# Reading a nanobody interface on RelE

The target is RelE, an addiction module toxin from Bacillota, or possibly one domain of it.

Target sequence: MSEVLPPNVWFFPDARADLGRLDRSQRVLVLRAIVKIARAPDQVGKPLGHLAGLNLAGFRSVYVDRKRIRIVWKVAETGVVQVAVIAAVAEREGLVVYRTAAQRREAIDAWIQKRIESSG

Starting nanobody (VHH) sequence: QVQLQESGGGLVQAGGSLRLSCAASGSISSINFAGWYRQAPGKQREFVAISSRTSATYAGSVKGRFTISRDNAKNTVYLQMNSLEPEDTAVYYCNVDINYRDYWGQGTQVTVSA

The predicted pose of the binder on its target:
């Protein structure tokens, strides 16, 4: 069934594509977890810092589907509300999702800034 | 419904220039912000440039060589690509935000020969 996402959840475009690579049951579990993340973006999951040479400061993660899937998001402040910016979603395979999020970091930061600037 | 159409790709020698266009059509009020991304074979899609109405940000690898611009009257986003290098070879995609929804084009191939 379709899930209505909270307005303080933003999907980085590549992270939306990540969802499309999951099967339907996995997407439902991920979307339910994202609703929970949105209630307290800076409290849910675990904070990431520097991990295996990757700079993930400001990012957080949780597992879903019996730890088979990892969600990585960045907490952004709009001045009005905290936003959970979904950065990467993938089946667990070592550090792959963390490397993906780190590789997307520059784009995510720029994208967040442009989206905030475009909010009127 | 919004559709995006990229154009302007092709084959060019290193050092050359191309201008990519991304025309948005359909029920459109205005483009809030827009960006260009690229994907080379076997690599993840990477950010190239993103522009709001007031500023632009570029990936480090293209800064100083590429310029993103827009023509709001035509609902078109451009990427001027100068001093092209073989490592710029990729499929280039535009991505635009209209009413907090993002839309992707189908991509245009850019090939830079040595």
């Amino acid at each position: 069934m379709s899930e209505v996402l909270p307005p303080n959840v933003w999907f980085f475009p590549d992270a939306r594509a990540d969802l499309g690579r999951l099967d339907r049951s996995q997407r439902v579990l991920v979307l339910r977890a994202i609703v929970k993340i949105a209630r307290a973006p800076d409290q849910v999951g675990k904070p990431l810092g520097h991990l295996a040479g990757l700079n993930l400061a400001g990012f957080r993660s949780v597992y879903v589907d019996r730890k088979r899937i990892r969600i990585v998001w960045k907490v952004a402040e709009t001045g009005v509300v905290q936003v959970a910016v979904i950065a990467a979603v993938a089946e667990r395979e070592g550090l792959v999702v963390y490397r993906t999020a780190a590789q997307r970091r520059e784009a995510i930061d720029a994208w967040i800034q442009k989206r905030i600037e475009s909010s009127g | 419904q919004v559709q995006l159409q990229e154009s302007g790709g092709g084959l060019v020698q290193a050092g050359g220039s191309l201008r990519l266009s991304c025309a948005a059509s359909g029920s459109i009020s205005s483009i809030n912000f827009a960006g260009w991304y690229r994907q080379a074979p076997g690599k993840q899609r990477e950010f190239v440039a993103i522009s709001s109405r007031t500023s632009a940000t570029y990936a480090g690898s293209v800064k100083g060589r590429f310029t993103i611009s827009r023509d709001n009257a035509k609902n078109t986003v451009y990427l001027q690509m100068n001093s092209l290098e073989p490592e710029d070879t990729a499929v280039y995609y535009c991505n635009v935000d209209i009413n907090y929804r993002d839309y992707w084009g189908q991509g245009t191939q850019v090939t830079v020969s040595a």

The target's site is mostly helical. One patch holds Pro13, Asp14 and Arg16, with Trp10 on a strand and Phe12 in a loop. Another runs from Thr100 to Ser118 and mixes alanines and Trp111 with the charged Glu106, Lys114, Arg115 and Glu117.

Every structure and outcome here is computed, and no affinity has been measured. Each mutant is built from, and compared with, the baseline, meaning the best design so far. Replacements always belong to the binder, which is numbered sequentially rather than by an antibody scheme.

## CDR1 and the target's C-terminal helix

What does Asn32Asp do to target engagement? It probably weakens it, so the baseline stays. Asn32 in CDR1 hydrogen-bonds through its backbone to the target's Ser118, whereas the mutant cannot be placed on the target with confidence. A backbone bond need not depend on the side chain, so this contact does not explain the setback.

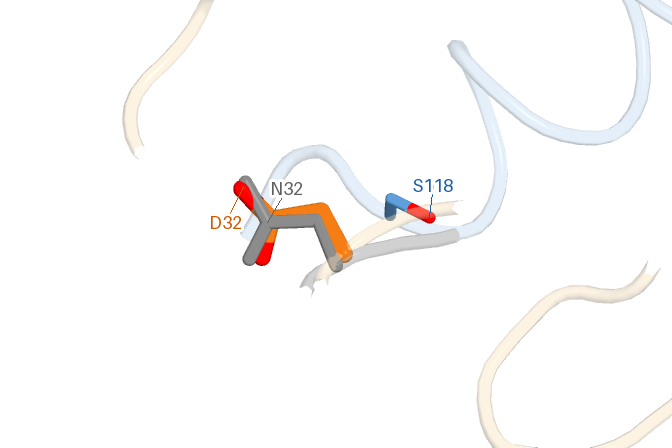
Asn32Asp is laid onto the baseline pose near the target's Ser118, with the old side chain gray, the new one orange and target residues blue. Throughout, dashed lines are the polar contacts of just the one model drawn; the text counts only contacts that most of the models share.

Is Asn32Asp + Phe33Ile favourable or unfavourable for binding? It is predicted to be highly favourable, and the pair enters the baseline. Asp32 keeps the backbone bond to the target's Ser118 and also packs against it. Ile33, like the phenylalanine before it, lies against the target's Trp111, Lys114 and Arg115. Elsewhere, binder Ile50 gains contact with target Ala107, and binder Trp104 with target Asp14.

This mutant differs from the previous one only at position 33, so isoleucine makes the difference when Asp32 is present. Its smaller hydrophobic side chain may let the binder settle more snugly against the helix. Whether Asp32 itself helps is unresolved.

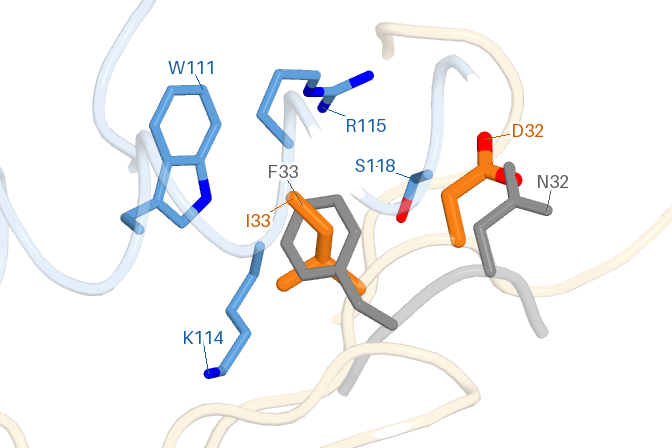
Asn32Asp + Phe33Ile is shown with the target's Trp111, Lys114, Arg115 and Ser118.

## CDR3 and the surface around it

Would Asp97Asn make a stronger or a weaker candidate? A much weaker one, the prediction suggests, and it is dropped. Asp97 in CDR3 forms a salt bridge with the target's Arg115, and no reliable pose emerges for the mutant. Asparagine is nearly the same shape but neutral, which points to the charge as important.

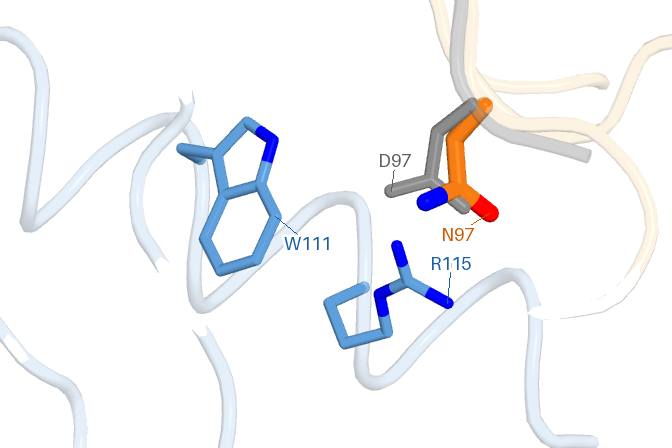
Asp97Asn is overlaid on the baseline pose beside the target's Trp111 and Arg115.

With Ile50Leu + Asn95Leu, would the binder hold the target more firmly? No, it is expected to hold far less firmly, and neither replacement is kept. Ile50 in CDR2 rests against the target's Ala107, Trp111 and Lys114, while Asn95 in CDR3 meets its Pro13. The mutant's position is uncertain. Leucine branches differently from isoleucine and is bulkier and less polar than asparagine, so either change could spoil the fit.

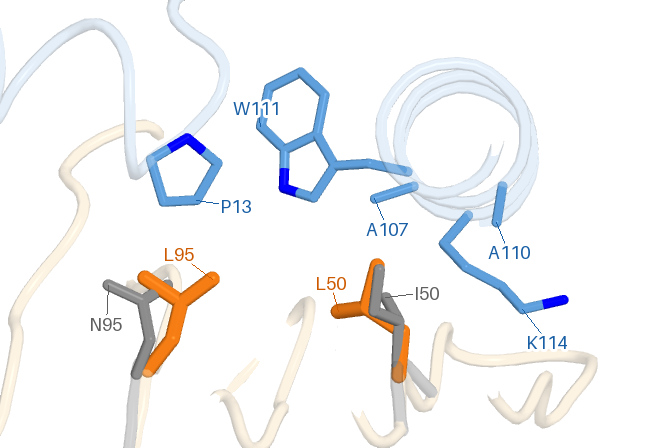
Ile50Leu + Asn95Leu is laid onto the baseline pose with the target's Pro13, Ala107, Ala110, Trp111 and Lys114.

How does Arg101Ile affect engagement? It probably strengthens it, and Ile101 joins the baseline. Neither side chain at this CDR3 position touches the target consistently, but neighbouring Tyr100 gains a backbone hydrogen bond to the target's Arg16. The benefit may be indirect, through a change in loop shape or less positive charge near the target's arginines.

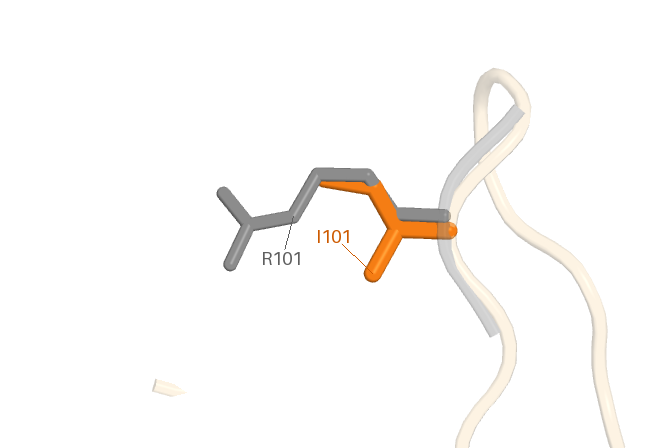
Arg101Ile is shown with no target residue near enough to draw.

Does Asp97Thr favour or disfavour binding? It is computed to be very unfavourable, and Asp97 stays. No convincing complex is found. Threonine can form hydrogen bonds but, like asparagine, has no charge with which to replace the salt bridge to the target's Arg115.

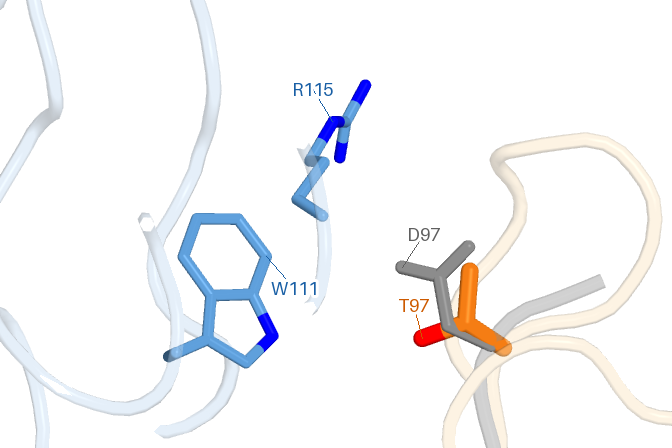
Asp97Thr is shown beside the target's Trp111 and Arg115.

Is the Asp102Glu mutant a stronger or a weaker candidate? Far weaker, by prediction, so it is set aside. Asp102 in CDR3 packs against the target's Pro13 and forms a salt bridge with its Arg16. Glutamate keeps the charge, yet the mutant has no dependable pose. Its extra methylene may push the carboxylate out of position or crowd the proline.

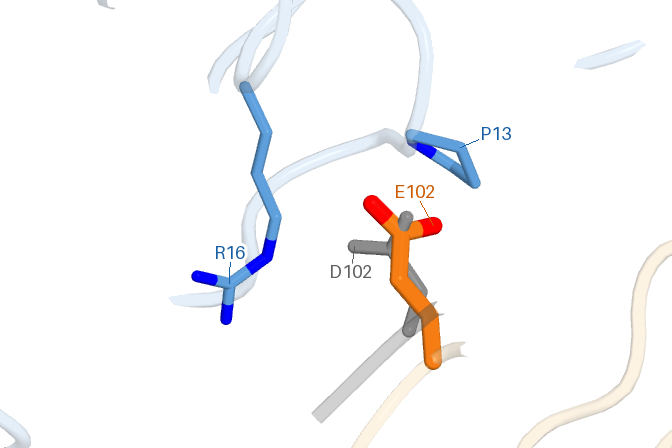
Asp102Glu is shown with the target's Pro13 and Arg16.

Would Thr57Lys + Asp102Glu give a firmer hold? No, the modelled hold is much looser, and the baseline stands. Thr57 in CDR2 touches the target's Ala110 and hydrogen-bonds to its Lys114, while Asp102 pairs with its Arg16. This mutant also lacks a trustworthy pose. Lys57 could repel the target's lysine, but Asp102Glu alone is already very costly, so the effect of Lys57 cannot be read.

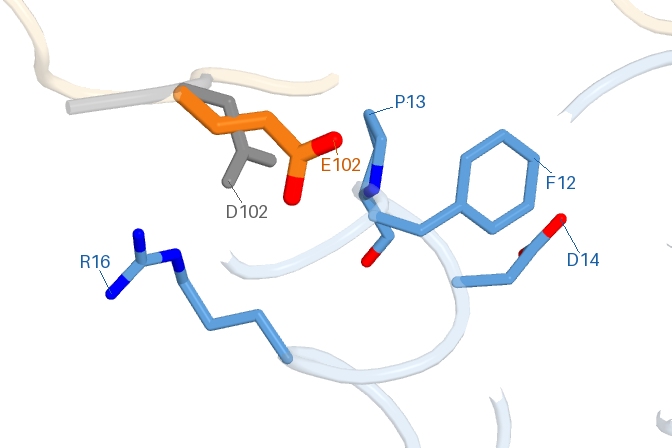
Asp102Glu is overlaid on the baseline pose with the target's Phe12, Pro13, Asp14 and Arg16.

What follows for engagement from Ile33Val + Tyr100Arg? Probably little change, and the baseline is retained. Val33 still meets the target's Lys114 and Arg115 but, being shorter, no longer reaches Trp111. Tyr100 in CDR3 packs against the target's Trp10 and Arg115 and hydrogen-bonds to its Ser119. Arg100 trades these contacts for packing on the target's Pro7 and hydrogen bonds to the backbone of Pro6 and Val9. It keeps the backbone bond to Arg16 but brings a like charge near Arg115.

Binder Thr54 also loses its hydrogen bond to target Glu117. Gains and losses may cancel, though this mutant alone cannot separate the two replacements.

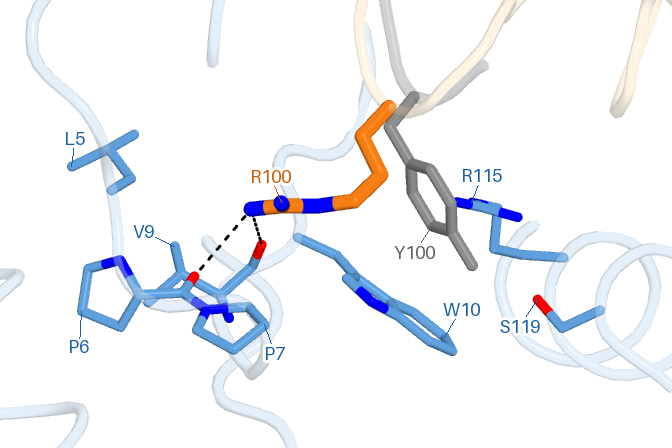
Tyr100Arg is shown with the target's Pro6, Pro7, Val9, Trp10, Arg115 and Ser119 among the residues drawn.

## CDR2 and the region around the target's Lys114

Is Ser51Asp good or bad for binding? It is predicted to be strongly unfavourable and is discarded. Ser51 in CDR2 only grazes the target's Lys114. Aspartate might seem a natural partner for lysine, but the mutant finds no clear placement. So slight a contact explains little; perhaps the larger, charged side chain disturbs the loop.

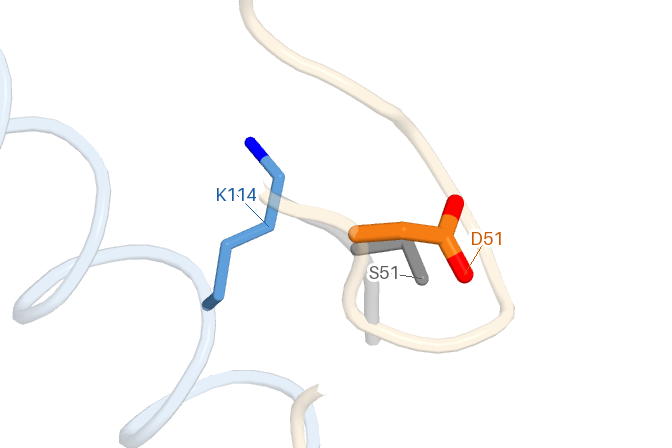
Ser51Asp is shown near the target's Lys114.

Does Ser55Asp + Asp97Glu yield a stronger or a weaker candidate? A much weaker one is expected, and neither change is adopted. Ser55 in CDR2 hydrogen-bonds to the target's Lys114 and Glu117, and Asp97 pairs with its Arg115. The mutant cannot be positioned reliably. Asp55 might repel the target's glutamate, or Glu97 might be too long for the salt bridge, but the blame cannot be divided.

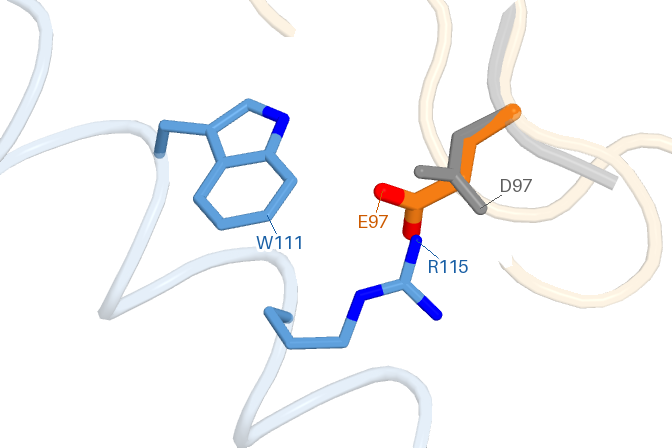
Asp97Glu is laid onto the baseline pose beside the target's Trp111 and Arg115.

If Ser52Gln were made, would the binder hold on more tightly? No, far less tightly according to the prediction, so Ser52 stays. This CDR2 serine sits against the target's Lys114 and Glu117 and hydrogen-bonds to the latter. Glutamine can also form hydrogen bonds, but no credible pose results, possibly because it is too long for the space.

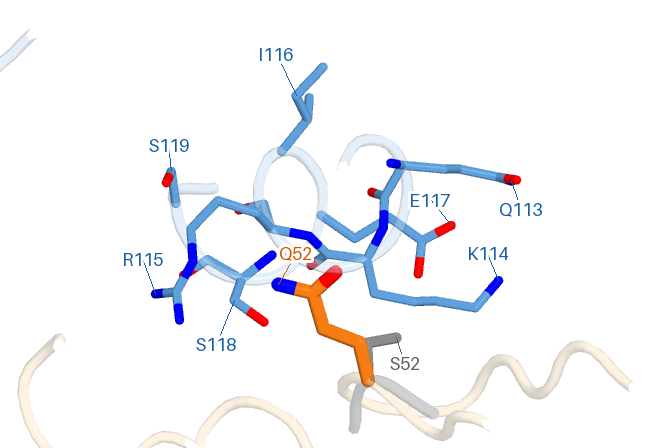
Ser52Gln is overlaid on the baseline pose against the target's Gln113 through Ser119.

What is the consequence of Thr57Glu + Tyr100Leu for engagement? Probably a large loss, leaving the baseline unchanged. Thr57 hydrogen-bonds to the target's Lys114, and Tyr100 contacts its Trp10, Arg16, Arg115 and Ser119. The mutant's arrangement on the target is unresolved. Glutamate might complement the lysine but needs more room than threonine, while leucine lacks tyrosine's ring and hydroxyl. Either could be responsible.

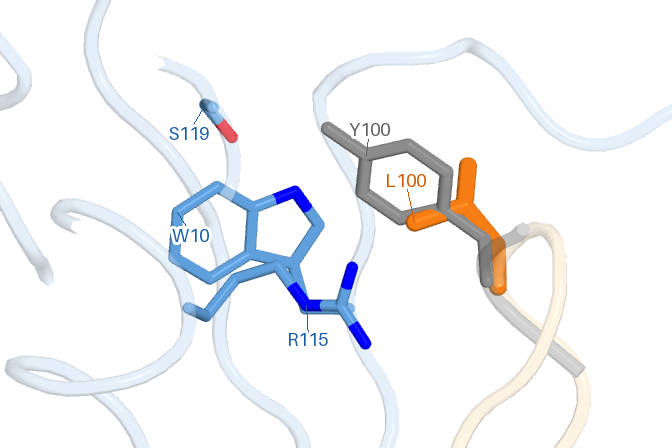
Tyr100Leu is laid onto the baseline pose with the target's Trp10, Arg115 and Ser119.

## Side chains flanking the target's Arg115

Is Ile33Phe favourable or unfavourable? It is modelled as very unfavourable, and Ile33 is kept. Isoleucine packs against the target's Trp111, Lys114 and Arg115, and restoring the ring leaves no well-defined complex. Phenylalanine reaches those same residues in the starting design, but both mutants combining it with Asp32 fare badly. Its bulk may be especially awkward beside that neighbour.

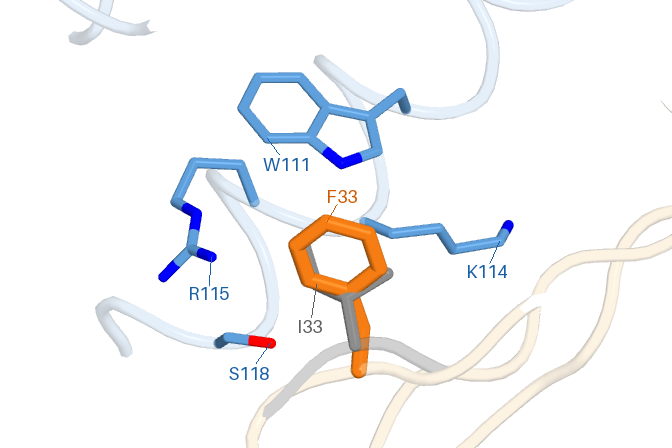
Ile33Phe is overlaid on the baseline pose with the target's Trp111, Lys114, Arg115 and Ser118.

Would the Ile33Thr mutant be a stronger or a weaker candidate? Much weaker, it is predicted, and it is not carried forward. No secure pose replaces the packing of Ile33. Threonine is about the size of valine, which still docks in the mutant carrying Arg100. Its hydroxyl may be poorly suited to the target's Trp111 and the hydrocarbon stems of its Lys114 and Arg115.

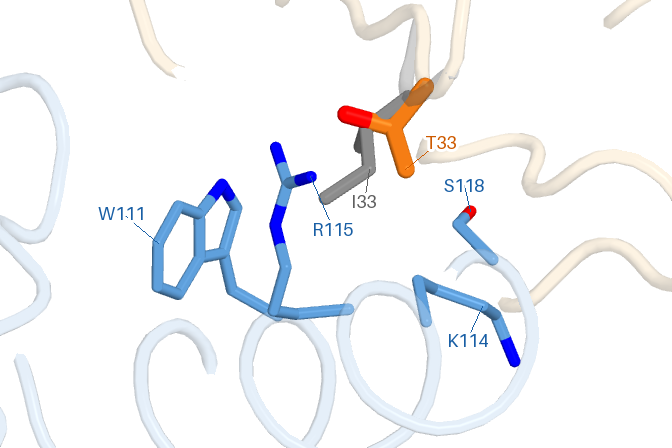
Ile33Thr is laid onto the baseline pose beside the target's Trp111, Lys114, Arg115 and Ser118.

With Tyr100Arg alone, would the binder hold the target more firmly? Yes, a firmer hold is predicted, and Arg100 enters the baseline. The contacts do not explain why. Arginine still packs against the target's Arg115, despite their like charges, but gives up the contacts with Trp10, Arg16 and Ser119. Binder Asp32 also loses a salt bridge to that same Arg115.

This mutant differs from Ile33Val + Tyr100Arg only at position 33, which suggests that valine offsets the gain there, perhaps by falling short of the target's Trp111.

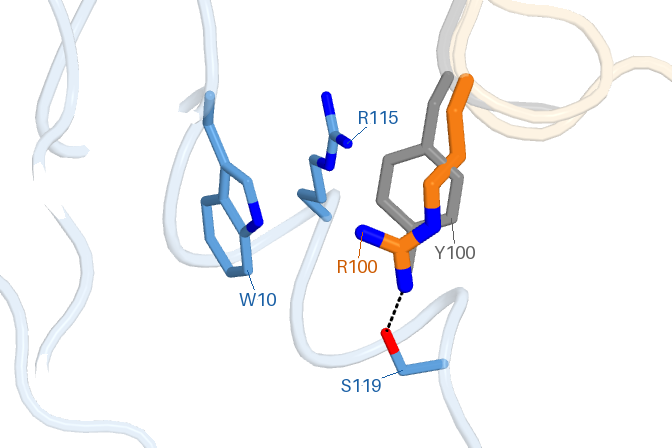
Tyr100Arg is shown with the target's Trp10, Arg115 and Ser119.

## What this target wants from a binder

The best design overall carries Asn32Asp + Phe33Ile + Tyr100Arg + Arg101Ile. Its modelled interface is confident, and its predicted binding is far better than that of the starting design.

Final sequence: QVQLQESGGGLVQAGGSLRLSCAASGSISSIDIAGWYRQAPGKQREFVAISSRTSATYAGSVKGRFTISRDNAKNTVYLQMNSLEPEDTAVYYCNVDINRIDYWGQGTQVTVSA

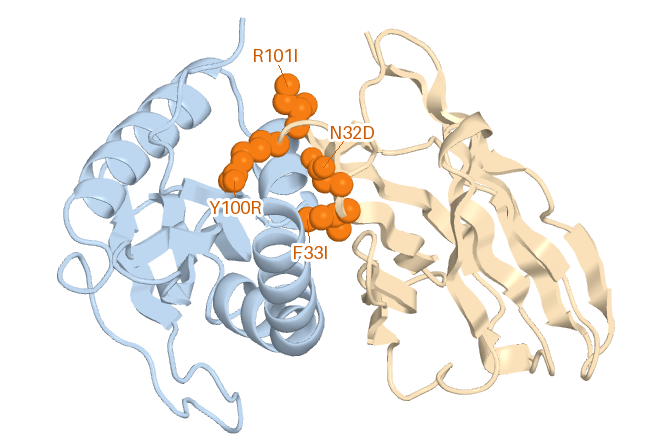
The whole final complex is shown with the target pale blue, the binder pale orange and side chains that differ from the start as orange spheres.

The predictions favour a medium-sized hydrophobic side chain at binder position 33, against the target's Trp111, Lys114 and Arg115. Alongside Asp32, isoleucine does best. They also favour aspartates at binder positions 97 and 102, paired with the target's Arg115 and Arg16. Arginine at 100 and isoleucine at 101 are preferred too, for less certain reasons.

In CDR2, the favoured design keeps Ile50 against the target's Trp111 and uses the small, polar Ser52, Thr54, Ser55 and Thr57 to hydrogen-bond with the target's Lys114 and Glu117. Framework residues Gln44, Arg45, Phe47 and Trp104 extend the modelled interface, although no mutant tests them.

The predictions argue against phenylalanine or threonine at binder position 33 in this background, removing the charge at 97, lengthening the acid at 102, and replacing Ser51 with aspartate or Ser52 with glutamine. On this surface, a complementary charge seems to help only when the side chain also fits.